# Edits to a minibinder against a Streptomyces sigma factor domain protein

An arginine stood out at this site, a long, positively charged side chain beside a helical surface of leucine, isoleucine, valine and threonine. It belonged to the target, an RNA polymerase sigma factor 70 region 4 type 2 domain-containing protein from Streptomyces. No binding measurements entered this work; every structure and outcome was computed.

Target sequence: MSITLPVEYRAFYQLHEGPYLRYTQERLNDQGASRQVVETTFGNLATIWPTVISSSRPAAVAWRLLDALIASALRARQVRGCDMVHRALPHPQADVVILRCRLQLSEDQTADLLGVEKPTVASRLRMAQRILPELENCSASPSSAGVRR

Starting binder, 65 residues: MSKFTEEVIKIIYKVFKEEFGFTPEEFLKKTLKALEEYIGDTPEGKKFVKEFAKNFEIKKKILKQ

Co-folded model of the target and the binder:
């Protein structure tokens, strides 16, 4: 029997665990390491969940924890695990590009995942496209993630 | 505690310190309370909680670095 995790935590896990794993795999290119990072992220969110869910932007807190643990995993592996998107773009723009273009998440899904407003997602994608014009083929509303490849 | 495990707990604490203002002691107490609550009903969980509590002062010292 699953021990008494709050219903809000379980809903958050169900909604975000898949996209977190897909994003982490883009960053690490290692399925085992990616699962461990995502499990560690959610395990630690559970330990302080009442504080996280009471914050103004719980998804942003969770995303920040995920990002910090990905960075730690990259350092520990001491391999070139950094993707070309994060090498070419400021970090916030790189995140939106991966989520919108590589994972083909909608603007709404991306905003929910990052804990930011939809206009922020649109603005970050536009800034990324100014820096890397080849990204202008990111369509505004692809179908749900995981339908392609 | 391995160097890798030590590094990971520092990173987690730093995020929560910056987001919520936790001291090392507050972070560790909340973590221990949650572990007791979530996994403390099984023999394996009780053992893990006991080991966590046993190393509390060492963990606190690590986080104050």
């Amino acid at each position: 029997m699953s021990i008494t995790l709050p219903v809000e935590y379980r809903a958050f896990y169900q909604l975000h665990e898949g996209p977190y794993l897909r994003y982490t795999q883009e960053r690490l290119n290692d399925q085992g390491a990616s699962r461990q990072v995502v499990e560690t992220t959610f395990g630690n969110l559970a330990t302080i969940w009442p504080t996280v869910i009471s914050s103004s932007r719980p998804a942003a807190v969770a995303w920040r924890l995920l990002d910090a643990l990905i960075a730690s995993a990259l350092r520990a592996r001491q391999v070139r695990g950094c993707d070309m998107v994060h090498r070419a773009l400021p970090h916030p723009q790189a995140d939106v590009v991966i989520l919108r273009c590589r994972l083909q998440l909608s603007e709404d899904q991306t905003a929910d995942l990052l804990g930011v407003e939809k206009p922020t997602v649109a603005s970050r994608l536009r800034m990324a496209q100014r820096i890397l014009p080849e990204l202008e083929n990111c369509s505004a509303s692809p179908s749900s993630a995981g339908v392609r490849r | 505690m391995s160097k890798f495990t030590e590094e990971v707990i520092k990173i987690i604490y730093k995020v929560f310190k910056e987001e919520f203002g936790f001291t090392p002691e507050e972070f560790l107490k909340k973590t221990l309370k949650a572990l007791e609550e979530y996994i403390g009903d099984t023999p394996e969980g009780k053992k893990f909680v006991k080991e966590f509590a046993k190393n509390f002062e060492i963990k606190k010292k690590i986080l104050k670095q």

The binder's first helix lay along the target, bringing Glu18 and Glu19 to that arginine, Arg64. Each candidate carried one edit and was compared with the incumbent, the best design up to that point.

## The first helix and the loop after it

F20Y added a hydroxyl to the binder's Phe20, which rested against target Ile48, Thr51, Val52 and Val61. The model expected binding to fall sharply. No reliable pose emerged, perhaps because this largely nonpolar patch offered the hydroxyl neither room nor a hydrogen-bonding partner.

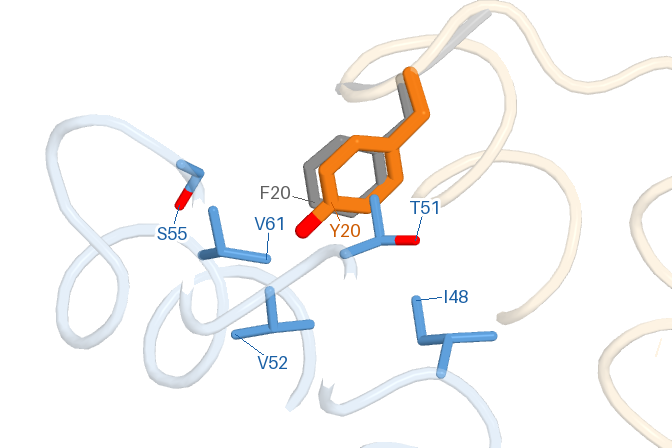
F20Y laid onto the earlier pose near Ile48, Thr51, Val52 and Val61, with the old side chain gray, the new one orange and target residues blue. Each close-up shows one of several predicted models, with close polar atoms joined by dashes; only those that persist from model to model count as bonds in the text.

F16L replaced the binder ring that contacted target Asn44, Ile48 and Leu65. The candidate was judged a probable weaker binder, and it could not be placed with confidence. Leucine remained hydrophobic, but its shorter, forked shape may have fitted the space poorly.

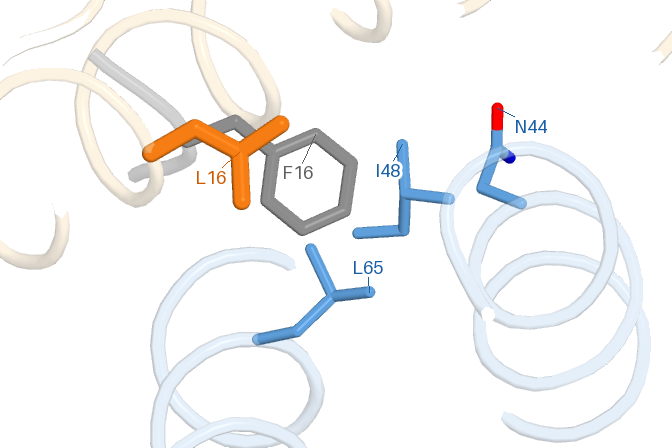
F16L with target Asn44, Ile48 and Leu65.

I12R put a charge at the binder's Ile12, which sat against target Asn44, Leu65 and Leu69. Predicted association was disfavored relative to the incumbent. The pose was uncertain; a long, charged side chain was probably hard to accommodate beside the leucines.

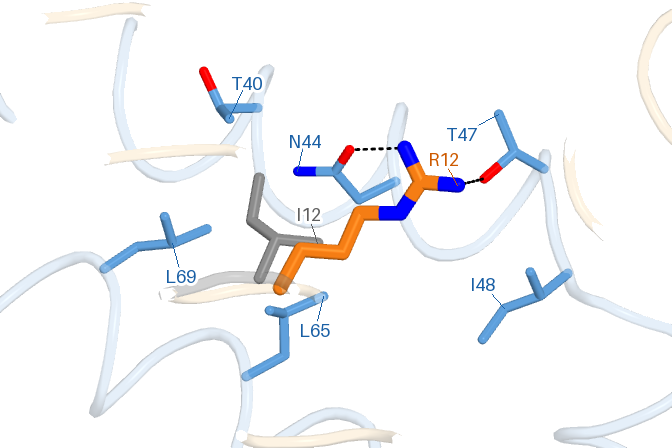
I12R with target Asn44, Leu65 and Leu69.

F22G removed the side chain of the binder's Phe22, a loop residue touching target Ile48 and Thr51. For modelled binding, the edit was very harmful, and no dependable complex resulted. Glycine gave up the ring's packing and may also have loosened the loop. The starting design remained the incumbent.

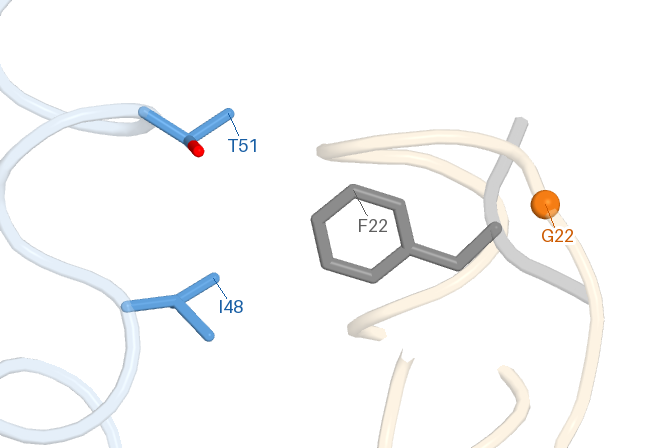
F22G laid onto the earlier pose beside target Ile48 and Thr51.

I12V shortened the binder's Ile12 by one carbon where it met target Asn44, Leu65 and Leu69. The predicted effect on binding was strongly favorable, and this candidate became the incumbent. Val12 kept Asn44 and Leu65 but no longer reached Leu69. The contacts alone did not explain the gain, though a smaller side chain may have let the helix sit more comfortably.

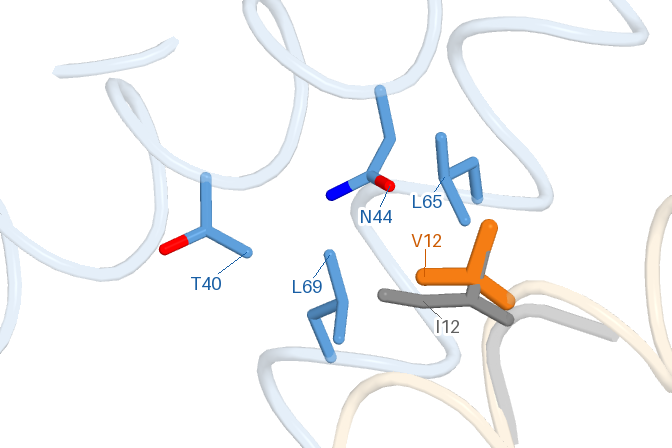
I12V with target Asn44, Leu65 and Leu69.

V12Y placed an aromatic ring at the same binder position, where valine touched target Asn44 and Leu65. The model expected binding to drop steeply and found no convincing pose. Together with the arginine and valine results, this suggested a tight space suited to a small nonpolar residue.

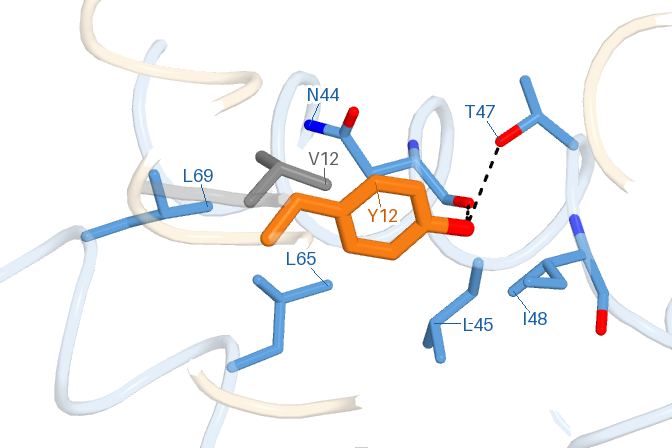
V12Y with target Asn44, Ile48, Leu65 and Leu69.

## The surface around target Thr47, Ile48 and Thr51

A34T enlarged Ala34, on the binder's second helix, where it lay against target Thr47. The candidate was rated as probably a worse binder. Thr34 hydrogen-bonded to the Thr47 backbone and reached target Pro50, while binder Phe16 picked up Val52. However, Phe16 lost Leu65, Phe20 lost Ile48, and the salt bridge from binder Glu7 to target Arg75 disappeared. The added bulk may have shifted the binder at a cost the hydrogen bond could not repay.

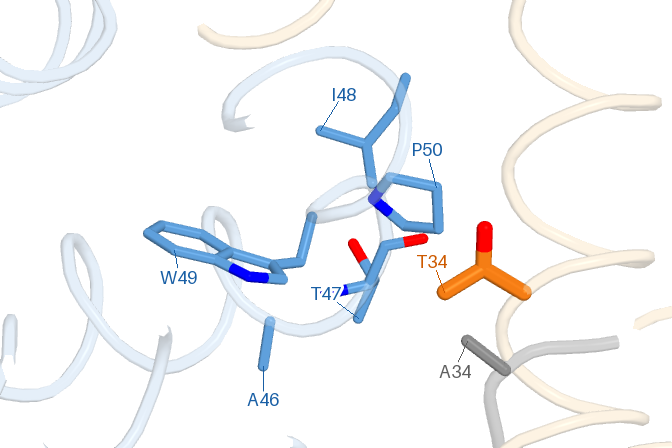
A34T with target Thr47 and Pro50.

T31M lengthened the binder's Thr31, another neighbor of target Thr47. Association was predicted to be favored over the incumbent, and the edit was carried forward. Met31 still touched Thr47, and the larger changes lay elsewhere. Binder Ser2 hydrogen-bonded to target Gln36, and binder Lys3 met Thr40 and made a backbone hydrogen bond to Asn44. Binder Glu7, Ile11 and Tyr38 lost target Arg75, Ser72 and Pro6, respectively. The benefit may therefore have come from a reseating of the binder.

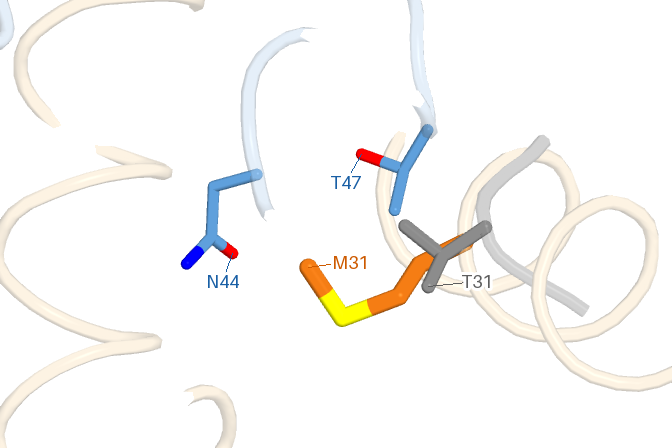
T31M with target Asn44 and Thr47.

F16M exchanged the binder's Phe16, now against target Ile48 and Leu65, for a flexible chain. The edit was beneficial for computed binding and joined I12V and T31M in the incumbent. Met16 contacted Ile48 and Thr51, while binder Val8 gained Leu69 and Val12 traded Leu65 for Ile48. Binder Phe20 lost Ile48, and the Ser2 hydrogen bond disappeared. Unbranched methionine may have adapted to this space better than phenylalanine or leucine, although leucine was tried in an earlier design.

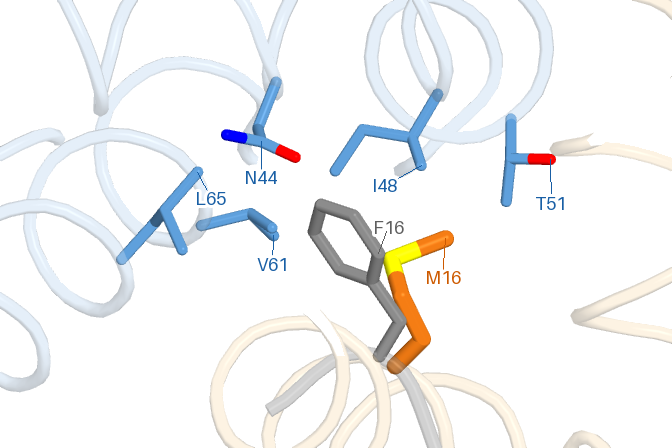
F16M with target Ile48, Thr51 and Leu65.

F22D made the binder's Phe22 acidic; by then its ring touched only target Thr51. The predicted effect was essentially null, and the incumbent stayed. Asp22 made no persistent target contact, but binder Phe20 gained Val52 and binder Lys30 hydrogen-bonded to Thr51. The ring was thus dispensable here. The earlier glycine result may have reflected loop flexibility, or a starting design that depended more on Phe22.

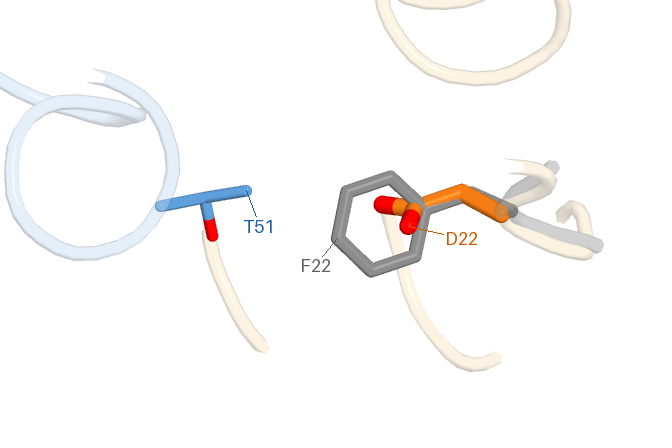
F22D beside target Thr51.

## The target's N-terminus and the helix bearing Arg64

Y38D replaced the binder's Tyr38, which leaned on Ile3 in the target's N-terminal loop. The model expected binding to fall. Asp38 only grazed target Ser2, and binder Val15 lost its contact with Arg64. A short, charged side chain probably could not provide the ring's nonpolar surface.

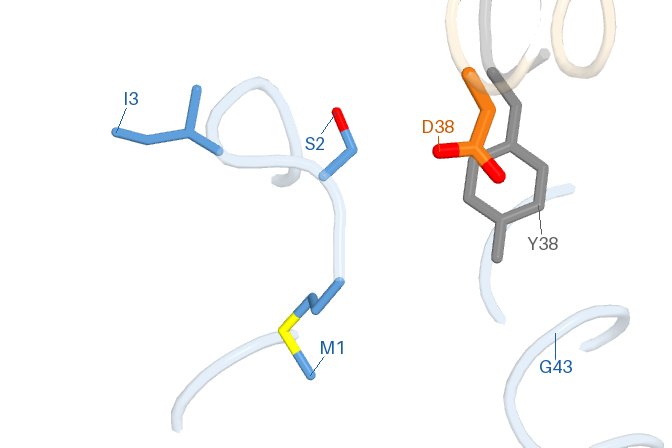
Y38D with target Met1, Ser2 and Ile3.

I11H introduced a polar ring at the binder's Ile11, which covered target Ala68 and Leu69. The candidate was assessed as probably a much worse binder, with no trustworthy pose. Histidine likely matched these aliphatic residues poorly in both shape and polarity.

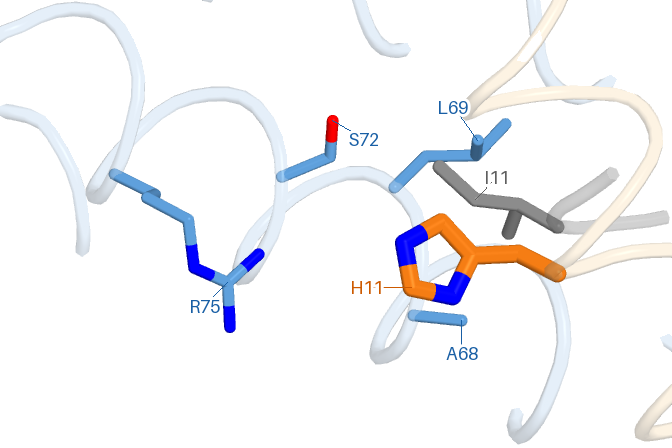
I11H with target Ala68, Leu69 and Ser72.

E18D shortened the binder's Glu18, which lay along target Arg64 and formed a salt bridge with it. Predicted association was on par with the incumbent, so the edit was not retained. Asp18 preserved both interactions, while binder Lys14 came close to the like-charged Arg64. Either acid seemed able to reach the flexible arginine.

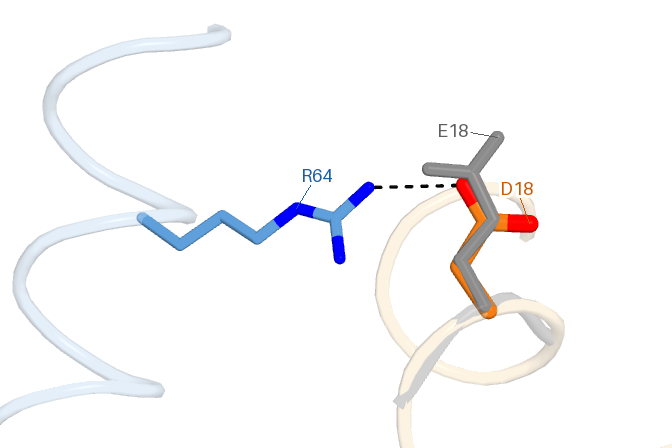
E18D with target Arg64.

V15A trimmed the binder's Val15, which nestled against target Arg64 and Leu65. For binding, the edit was predicted to be severely harmful. The model could not settle on a pose, plausibly because alanine left a gap in the middle of the interface.

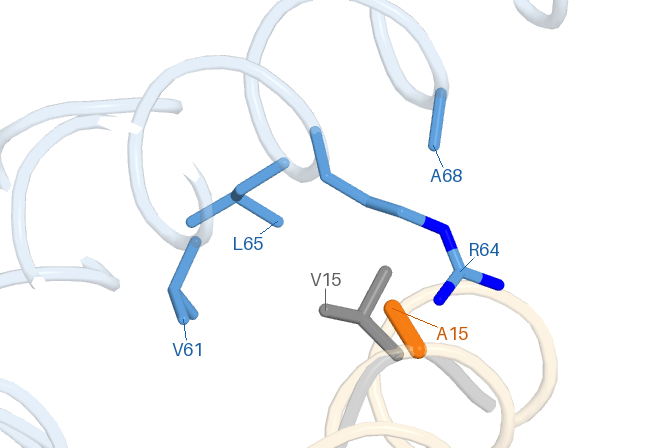
V15A laid onto the earlier pose near target Arg64 and Leu65.

E19S changed the binder's Glu19, which touched target Val61 and formed a salt bridge with Arg64. The computed effect on binding was strongly unfavorable. Ser19 made only glancing contact with either residue, and contacts gained from binder Met31 to Thr47 and Tyr38 to Pro6 did not compensate. Charge and packing were lost together, so this candidate could not separate their contributions.

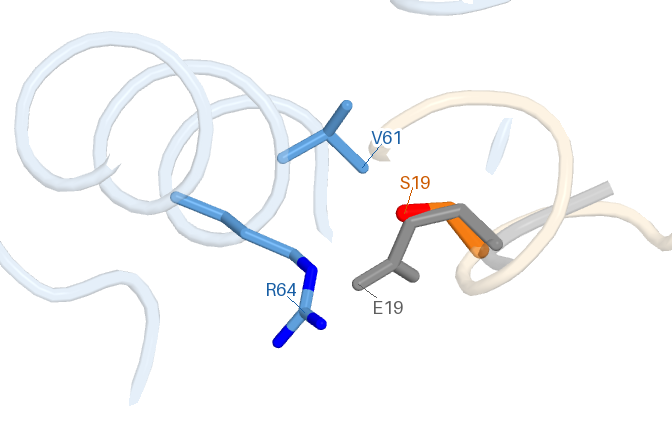
E19S with target Val61 and Arg64.

## The edges of the interface

K3S shortened the binder's Lys3, which touched target Glu39 and Thr40 and made a backbone hydrogen bond to Asn44. The model expected binding to hold, and the incumbent was kept. Ser3 lost Glu39 but retained Thr40 and the hydrogen bond, while binder Val12 regained Leu65. The lysine side chain apparently added little, as might be expected for an interaction made through the backbone.

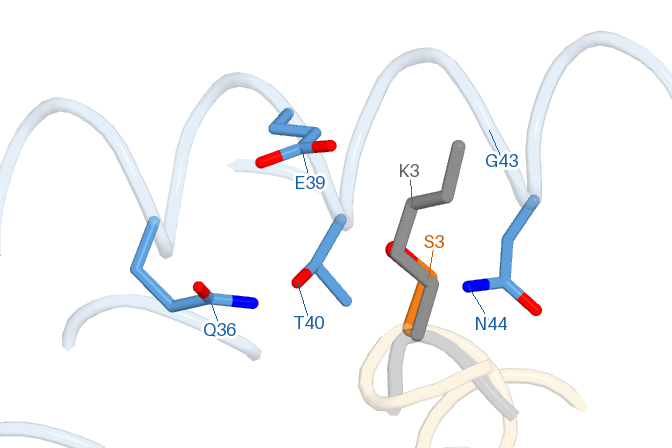
K3S with target Glu39, Thr40 and Asn44.

E19V put a branched, nonpolar residue in place of the binder's Glu19, the partner of target Val61 and Arg64. It was classed as probably a neutral change for binding and was not adopted. Val19 packed against Arg64 without a salt bridge; binder Glu18 lost its packing there, and Val12 regained Leu65. Set beside serine, valine suggested that nonpolar contact with the arginine could substitute for the charge pairing.

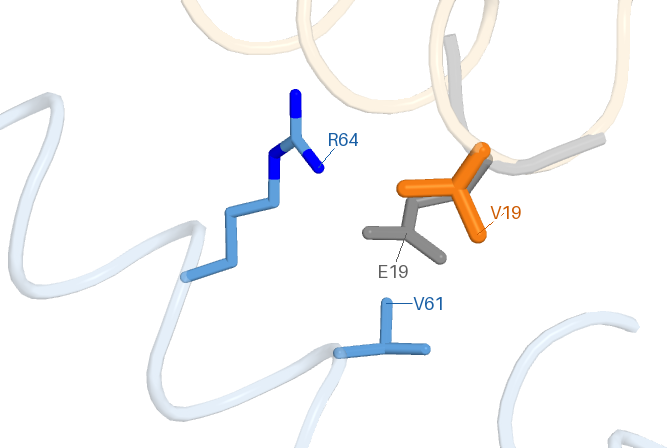
E19V with target Val61 and Arg64.

Y38F removed the hydroxyl from the binder's Tyr38, still resting on target Ile3. Modelled association matched that of the incumbent, which was retained. Phe38 lay against target Leu5, Ala46 and Thr47 instead. Given the aspartate result, the ring appeared to matter more than its hydroxyl or its exact partners.

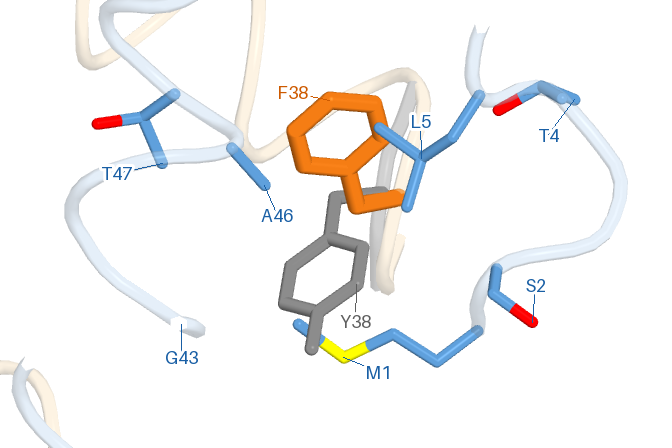
Y38F with target Leu5, Ala46 and Thr47.

## The resulting design

The best design carried I12V, T31M and F16M. It was predicted to bind far better than the starting design, with a confidently modelled interface.

Final binder: MSKFTEEVIKIVYKVMKEEFGFTPEEFLKKMLKALEEYIGDTPEGKKFVKEFAKNFEIKKKILKQ

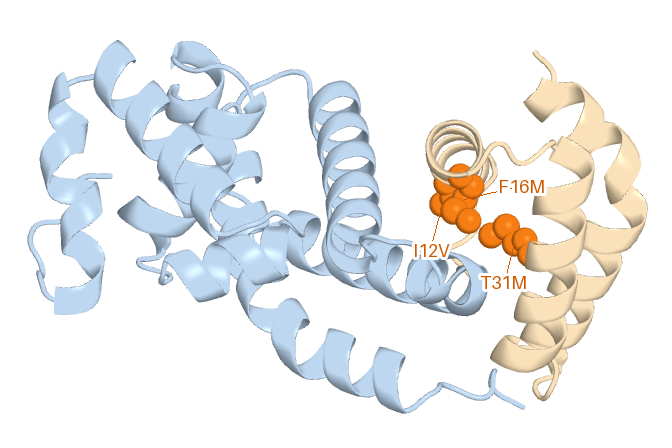
The whole final complex, with the target pale blue, the binder pale orange and the side chains changed by I12V, F16M and T31M as orange spheres.

## What the predictions favored

The predictions favored a closely fitted nonpolar face on the binder's first helix. That meant Ile11 over target Ala68 and Leu69, a small Val12 at Asn44 and Ile48, Val15 against Arg64 and Leu65, a flexible Met16 at Ile48 and Thr51, and Phe20 at Thr51, Ser55 and Val61. Beside target Arg64, either acid served at binder position 18, and position 19 accepted glutamate or valine.

On the binder's second helix, the predictions preferred alanine at 34 against target Thr47, an aromatic ring at 38, and methionine at 31, although Met31 was not among the final design's direct contacts. Binder positions 3 and 22 were more permissive, accepting serine and aspartate, respectively.

The edits to avoid were those that put bulk or charge at binder position 12, polar rings at 11 or 20, or threonine at 34. Alanine at 15, leucine at 16, serine at 19, glycine at 22 and aspartate at 38 also lowered predicted binding. Overall, this target appeared to reward side chains of the right size and shape more than added polar groups.